Designing a minibinder against the phosphomevalonate dehydratase small subunit

The target is the phosphomevalonate dehydratase small subunit, with the sequence: MEIKGRSISKGIVEGEALVSHKPISFLGGVNKEGIVVDRESDIYGKSIKDRILVFPTGKGSTVGSYVIYALGRKGILKGIVNRECEPIVATGAILGRIPLVDNIDISKIETGDWVVLDGDKGIVKIYKRD

The starting minibinder has the sequence: MNWFMKEVKKLLKFLIKKRKAIIEEKGEDYEENLATVNDDMRDLYKEYKGIELTDEELDEPPQ

In silico complex, binder last:
Amino acid sequence: MEIKGRSISKGIVEGEALVSHKPISFLGGVNKEGIVVDRESDIYGKSIKDRILVFPTGKGSTVGSYVIYALGRKGILKGIVNRECEPIVATGAILGRIPLVDNIDISKIETGDWVVLDGDKGIVKIYKRD
Amino acid sequence: MNWFMKEVKKLLKFLIKKRKAIIEEKGEDYEENLATVNDDMRDLYKEYKGIELTDEELDEPPQ
């Protein structure tokens, strides 16, 4: 399945999807190793490492941009797909060279699906794991 | 475009404060944390302000 969205941050990557149905706060919600540590998150305890992180939108402050930037520099966060991206996440992704596409109906993606994320063209290809 | 550079400026100010806090507190991972923030500041200043920070400028970065 191929979905056209909006290119926010360039680059082409692929990986296993980790889907959150709730907004993610990177400040205090994801640690420097990429573990989700927000106990109210629906992906609490999961690792974002080497995955395409899928979530509706971010929340938080400028510190969240730095967390995302650092995760990108470390090669931990591979790619992002959003329903609608907000400036904090967009800034962190652009600075951290993390490919990002938004305007995607994320209900089409489930944790464990294989995703090819084309941040240059704004395209998300979804391969269901079943 | 203006929103992106506004966010970058906020981030640089945050890193300046973070660096000062690391130096003042000198926690268990002091050397690693300082090296990391120094690298991040140098990379961001070079890419988005065209400035290669000197060691002295890390302590008093251009704003």

All structures and changes in binding described here come from computation, and none has been measured.

The first variant carries L12I, in helix 1 of the binder, where L12 makes no steady contact with the target. Computed binding goes down, and the starting design is kept. I12 makes no steady contact either, so the interface does not explain the result. Isoleucine branches close to the backbone and suits a helix less well than leucine, which may be the cost.

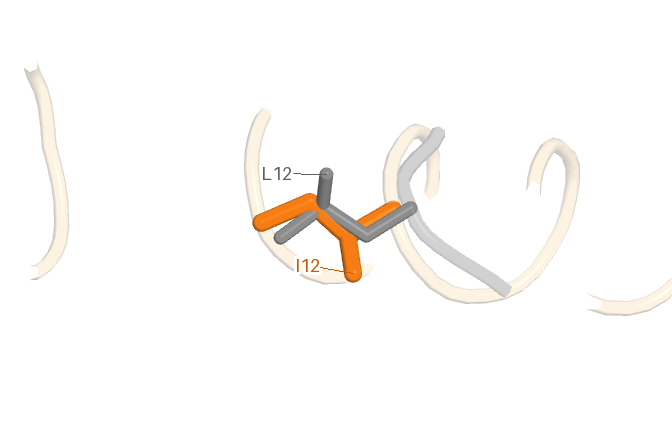
L12I, with no target residue near enough to draw; close-ups show the old side chain in gray, the new one in orange and target residues in blue. Each close-up shows one of several predicted models, with close polar atoms joined by dashes; the text goes by what most predictions agree on, which may be fewer bonds.

The next variant combines F4L + T36L + Y48F. In helix 1, F4 lies against target T91, I94 and L95. In helix 2, T36 grazes target Y66 and R73, and Y48 rests on target L95. The modelled interface deteriorates sharply. L4 keeps T91 and I94 but loses L95, L36 only brushes R73, and F48 stays on L95. Thinner nonpolar packing may contribute, but the loss cannot be assigned to any one substitution.

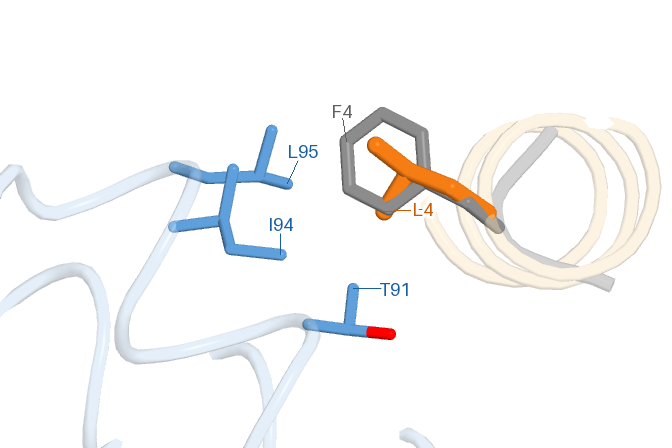
F4L beside target T91, I94 and L95.

L15S alters a helix 1 leucine of the starting design that sits against target Y66. It is predicted to be strongly deleterious, and the binder can no longer be placed on the target with confidence. Serine is small and polar, and probably cannot replace the nonpolar surface that leucine offers to the tyrosine ring.

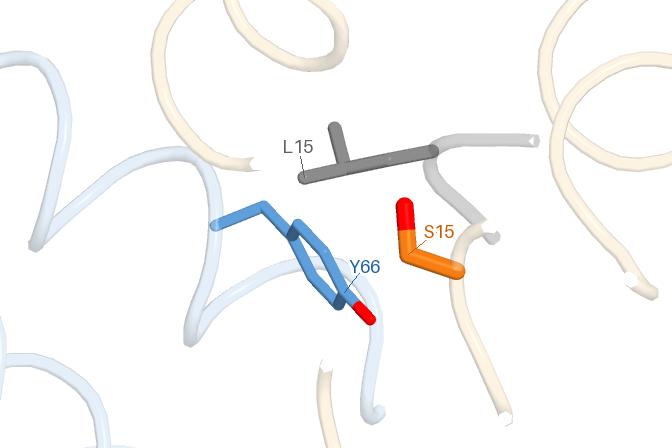
L15S beside target Y66.

D40L replaces a helix 2 aspartate that hydrogen bonds to target Y66, lies against Y66 and Y69, and forms a salt bridge with target R73. The modelled interface improves, and this variant becomes the best design so far. L40 gives up the polar bonds and settles against target Y69 and L95. Elsewhere, binder T36 moves onto Y66, and binder D29 and E32 form salt bridges with target K32 and K74, respectively, while binder V8, K18 and L44 lose some packing. Burying a carboxylate means stripping away its water, so leucine probably suits this largely nonpolar site better, even at the price of a salt bridge.

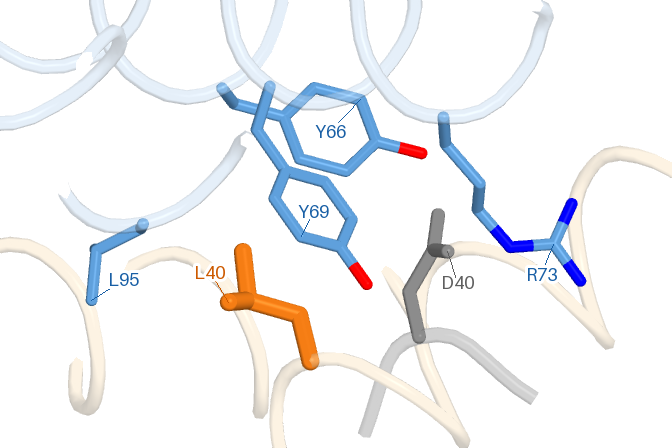
D40L among target Y66, Y69, R73 and L95.

E7R + D29A + Y48H is then built on the D40L design. E7, in helix 1, hydrogen bonds to target T62 and contacts P87 and T91. The loop residue D29 pairs with target K32, and Y48 just reaches target L95. Computed binding falls steeply, and no reliable arrangement of the complex emerges. Reversing the charge at position 7 and removing the salt bridge are both plausible causes, but their effects cannot be separated from each other or from Y48H.

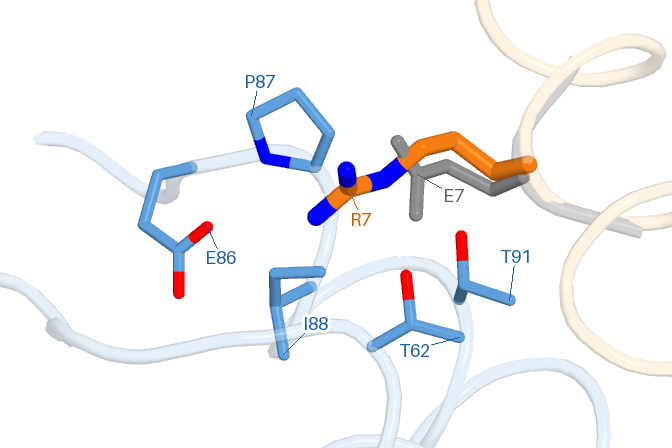
E7R superimposed on the earlier design's pose, with target T62, E86, P87, I88 and T91.

Near the start of helix 1, W3I replaces a tryptophan that covers target P87 and A90. The substitution is predicted to impair binding severely, leaving the binder's position uncertain. Proline packs well against aromatic rings, so the lost ring may matter. So may isoleucine's branched shape, and this variant cannot distinguish the two.

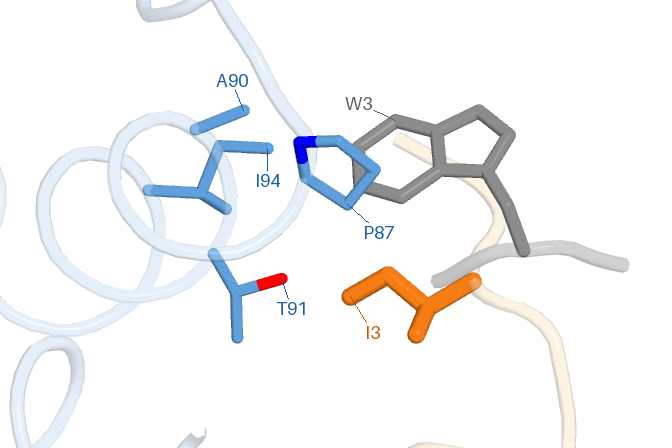
W3I superimposed on the earlier design's pose, with target P87, A90, T91 and I94.

D29L changes only the loop aspartate that forms the salt bridge with target K32. It is predicted to be very harmful, and the model finds no dependable binding position. Leucine cannot pair with lysine, and it may also suit the loop poorly. D29 was replaced in the earlier triple variant too, which is consistent with this design relying on aspartate here.

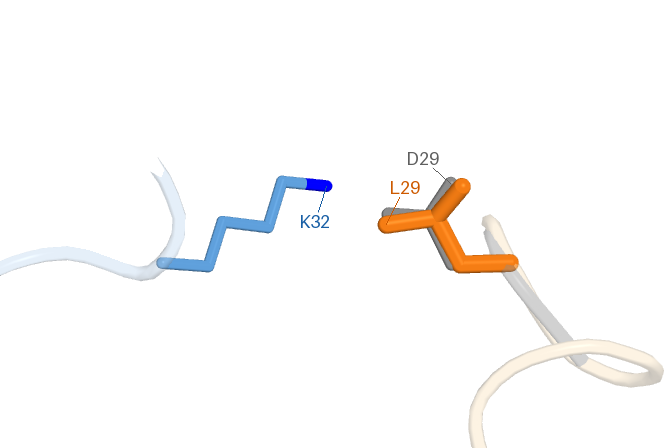
D29L superimposed on the earlier design's pose, with target K32.

T36L is now tested alone. In the best design so far, T36 touches target Y66, Y69, A70 and R73, and hydrogen bonds to R73. The change is predicted to be neutral and is not kept. L36 lies against Y69 and R73 and makes a backbone hydrogen bond to Y69, while the salt bridge from binder E32 to target K74 disappears. The larger nonpolar side chain seems roughly to make up for the polar interactions lost.

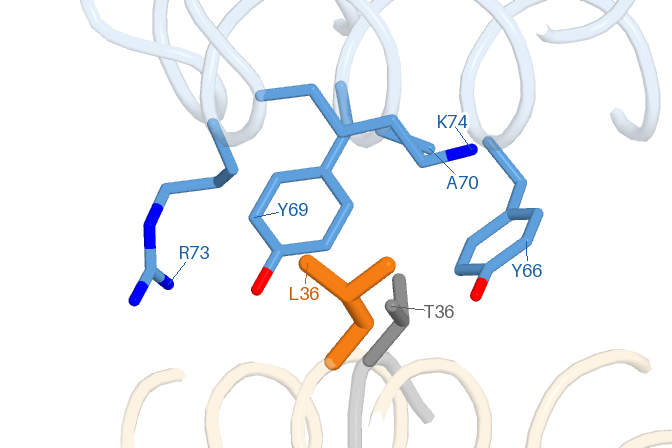
T36L among target Y66, Y69, A70, R73 and K74.

One position earlier in helix 2, A35K replaces an alanine that has only glancing contact with target R73. Computed binding goes down. K35 brings a positive charge close to the arginine, and although binder D39 now lies against R73, binder T36 loses its hydrogen bond to it. Repulsion between like charges is the likely reason.

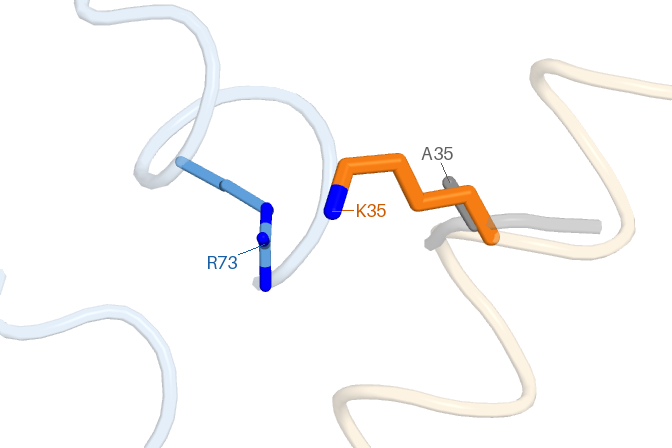
A35K beside target R73.

V37E alters a helix 2 valine that rests on target Y66. The modelled interface deteriorates greatly, to the point that the binder has no well-defined placement. Glutamate probably puts a charge where the tyrosine ring needs nonpolar cover, reversing the kind of change made by D40L.

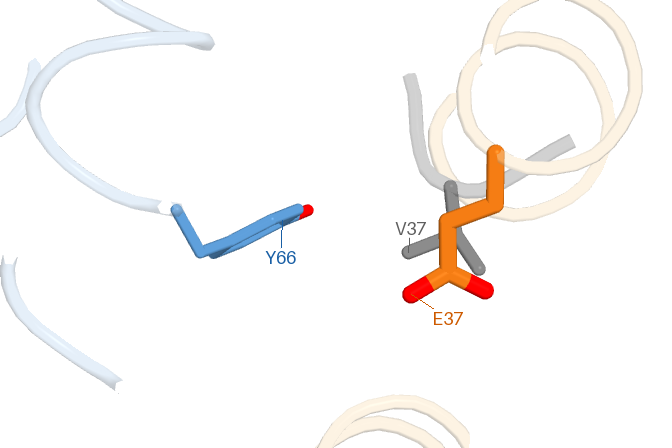
V37E superimposed on the earlier design's pose, with target Y66.

L11I exchanges one isomer for another in helix 1, where L11 contacts target T62 and Y66. This is predicted to be highly deleterious. I11 still touches T62, but its other partner is now target S65 instead of Y66. The two side chains have the same size and similar hydrophobicity, so shape probably decides the matter, with leucine carrying its bulk farther from the backbone and toward the ring.

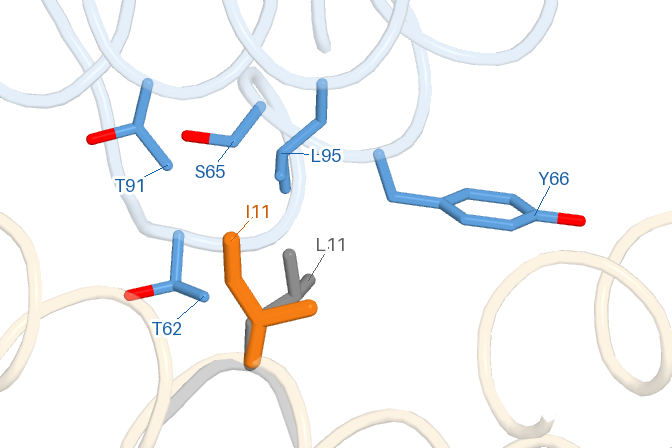
L11I among target T62, S65, Y66, T91 and L95.

F4L returns, this time alone and on the D40L design, where F4 still lies against target T91, I94 and L95. Computed binding goes up, making D40L + F4L the best design so far. L4 shifts to target P87 and A90. Binder E7 trades target T91 for I88, binder L11 gains S65, and binder K18 regains Y66. The smaller side chain may let helix 1 seat more comfortably. F4L was also part of a variant that fared badly, so a substitution's effect can depend on what accompanies it.

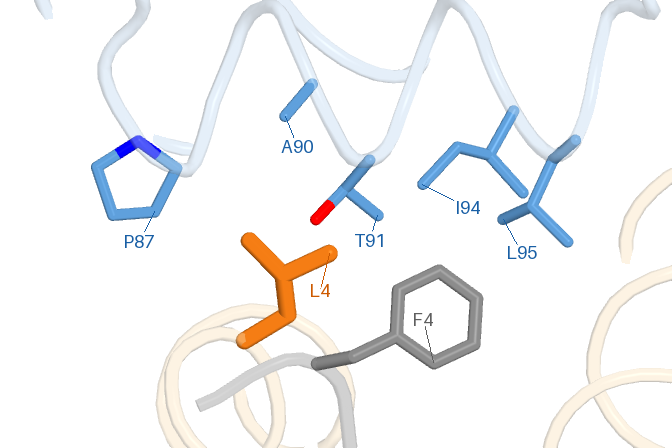
F4L among target P87, A90, T91, I94 and L95.

Three conservative substitutions follow, E7Q + F14Y + E47D. E7 hydrogen bonds to target T62 and touches P87 and I88, F14 in helix 1 lies against target V63 and Y66, and E47 in helix 2 reaches target I94 and L95. Together they are predicted to impair binding severely, and the modelled complex becomes unreliable. The added hydroxyl at position 14 or the shorter reach at 47 could disturb packing, but no substitution is isolated here.

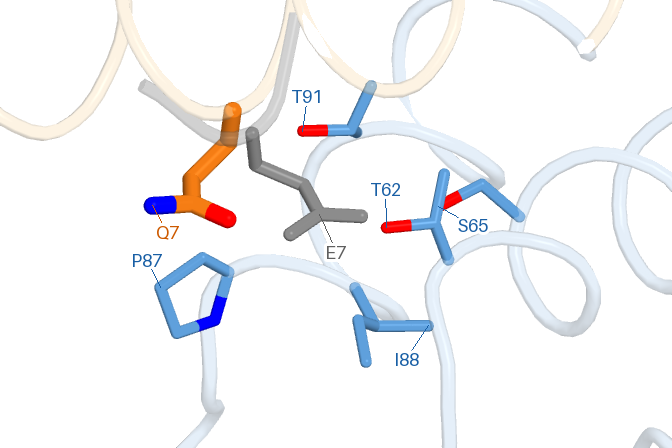
E7Q superimposed on the earlier design's pose, with target T62, S65, P87, I88 and T91.

L40G removes the side chain that now sits among target Y66, Y69 and L95, at a position whose backbone also hydrogen bonds to Y69. Computed binding drops a long way. G40 retains only the backbone bond. Helix 1 shifts too: binder L4 leaves target P87 and A90, and binder E7 loses its hydrogen bond to T62, although E7 and L11 pick up other packing. Glycine probably leaves a hollow and loosens the helix. This suggests that the value of D40L lies in filling the site as well as in removing a charge.

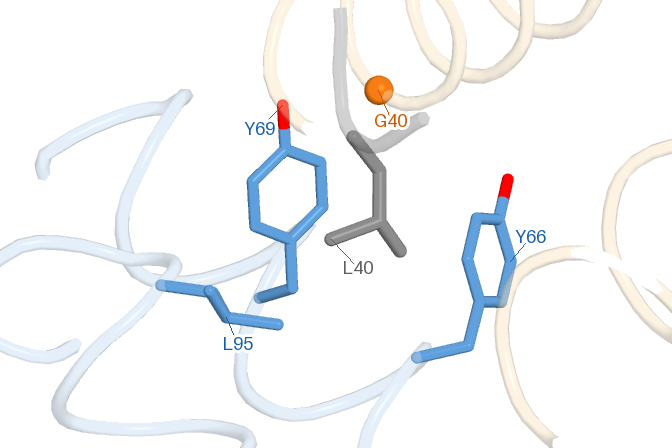
L40G beside target Y66, Y69 and L95.

E7R + T36Y + L40S changes both helices. E7 is hydrogen bonded to target T62, T36 contacts target Y66, Y69 and A70 and hydrogen bonds to R73, and L40 fills the space by Y66, Y69 and L95. The combination is predicted to be very harmful, and no trustworthy binding position is found. Losing the bulk of L40 is a likely contributor, given the glycine result, though the large residues at 7 and 36 may also fit poorly.

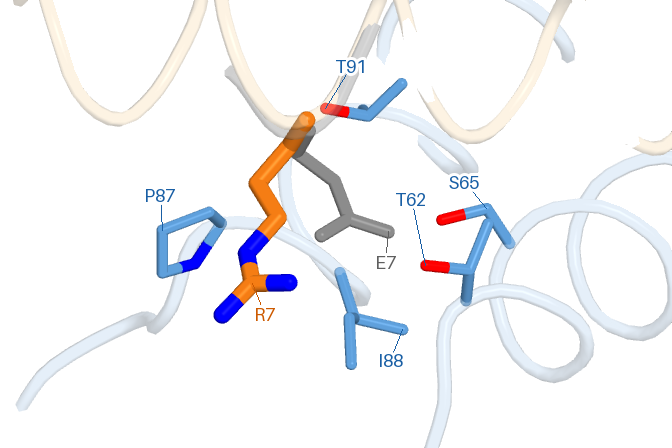
E7R superimposed on the earlier design's pose, with target T62, S65, P87, I88 and T91.

E7Q + T36L + Y48F starts from the same design, with E7 bonded to target T62 beside P87 and I88, T36 bonded to target R73 beside Y66, Y69 and A70, and Y48 on target L95. The combination is predicted to be beneficial, and all three substitutions join D40L + F4L in the best design so far. Q7 hydrogen bonds to the backbone of T62 and to target S65, and adds packing on T91. L36 keeps Y66, Y69 and A70 without the bond to R73, and F48 remains on L95. Binder W3 gains target E86 and binder D39 gains R73, while the D29 salt bridge and some packing by binder L4 and L11 are lost. Unlike glutamate, glutamine can donate as well as accept hydrogen bonds, which may suit this site. The credit nevertheless belongs to the group, since only T36L has been tested alone, with no clear effect on an earlier design.

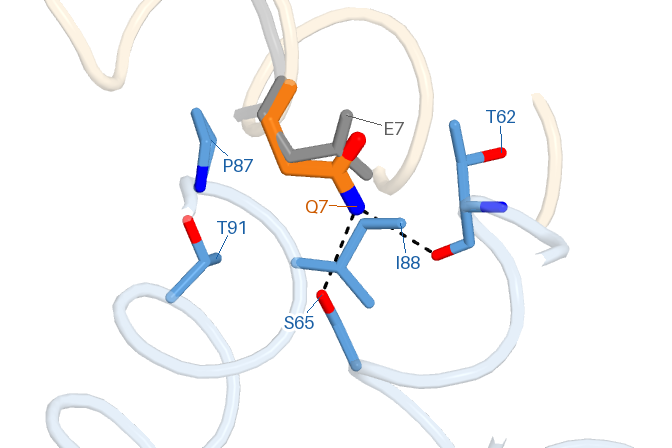
E7Q among target T62, S65, P87, I88 and T91.

W3L revisits the binder's tryptophan, which now spreads over target I8, E86, P87 and A90. It is predicted to be harmless, but offers no gain and is not kept. L3 only skims P87, while binder L4 moves from P87 to target A90 and T91, perhaps compensating. The ring is therefore dispensable in this model. The contrast with W3I could reflect leucine's better fit in a helix or the substitutions adopted since.

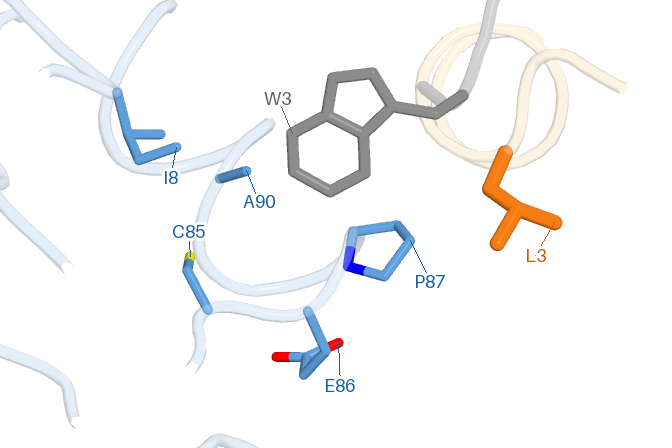
W3L beside target I8, C85, E86, P87 and A90.

K10E reverses the charge of a helix 1 lysine that leans on target T62. Computed binding is essentially unchanged, and lysine stays. E10 makes only faint contact with T62. Neither residue has a charged partner on the target, which probably explains the tolerance.

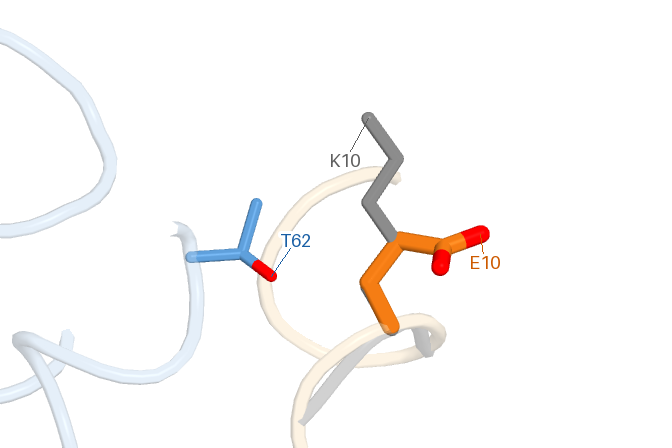
K10E beside target T62.

K18A + E32H + D39S replaces three charged residues. K18, in helix 1, lies against target Y66. In helix 2, E32 has no steady target contact, and D39 forms a salt bridge with target R73. The modelled interface deteriorates markedly. Neither A18 nor H32 holds a steady contact, and S39 offers R73 a hydrogen bond in place of the salt bridge. Binder L15 also loses target Y66, and binder L36 loses A70. Less cover on Y66 and weaker pairing with R73 may both matter, though their shares are unknown.

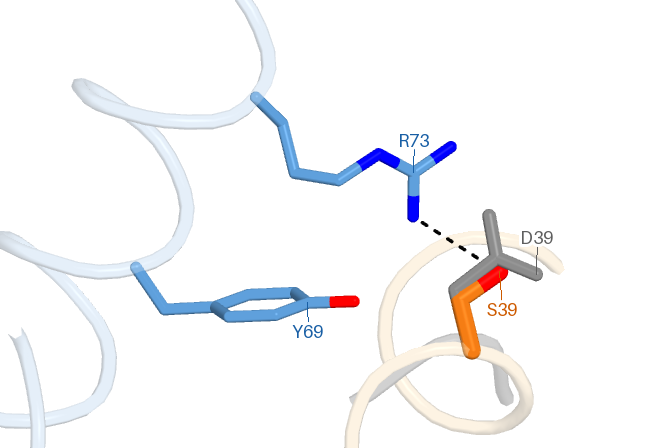
D39S beside target Y69 and R73.

The best design overall carries F4L + E7Q + T36L + D40L + Y48F. Its interface is modelled with confidence, and it is predicted to bind far better than the starting design.

Its sequence is: MNWLMKQVKKLLKFLIKKRKAIIEEKGEDYEENLALVNDLMRDLYKEFKGIELTDEELDEPPQ

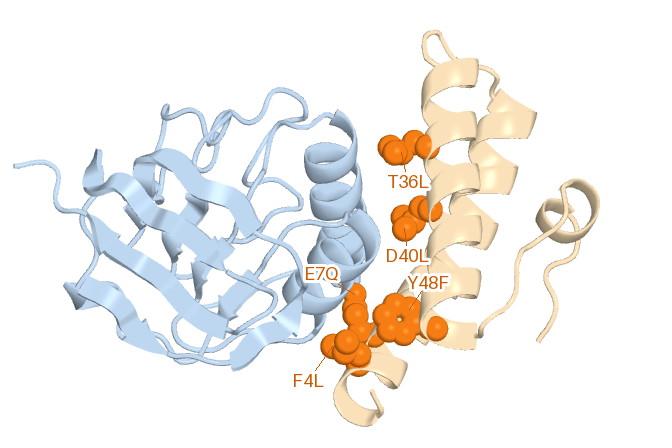
The whole final complex, with the target in pale blue, the binder in pale orange and the side chains that differ from the start as orange spheres.

For this target, the predictions favor close nonpolar packing around Y66, Y69 and L95. Binder L11, F14, L15, K18, L36, V37 and L40 surround Y66, while L40, L44, E47 and F48 cover L95. The clearest preferences are for leucine at binder positions 11, 15 and 40 and a nonpolar residue such as valine at 37. Near target P87, the predictions favor leucine over phenylalanine at binder position 4 once L40 is present, and accept tryptophan or leucine at 3. Position 36 accepts threonine or leucine, and position 10 either charge.

Polar side chains appear most useful where they have a partner: binder Q7 with target T62 and S65, D43 with target Y69, and D39 with target R73, although none of these was tested alone. Aspartate is also the safer choice at binder position 29, even though its salt bridge is absent from the final model. The predictions argue against a positive charge beside R73, a small or charged residue at 40, serine at 15, glutamate at 37, and isoleucine at positions 3, 11 and 12 of helix 1.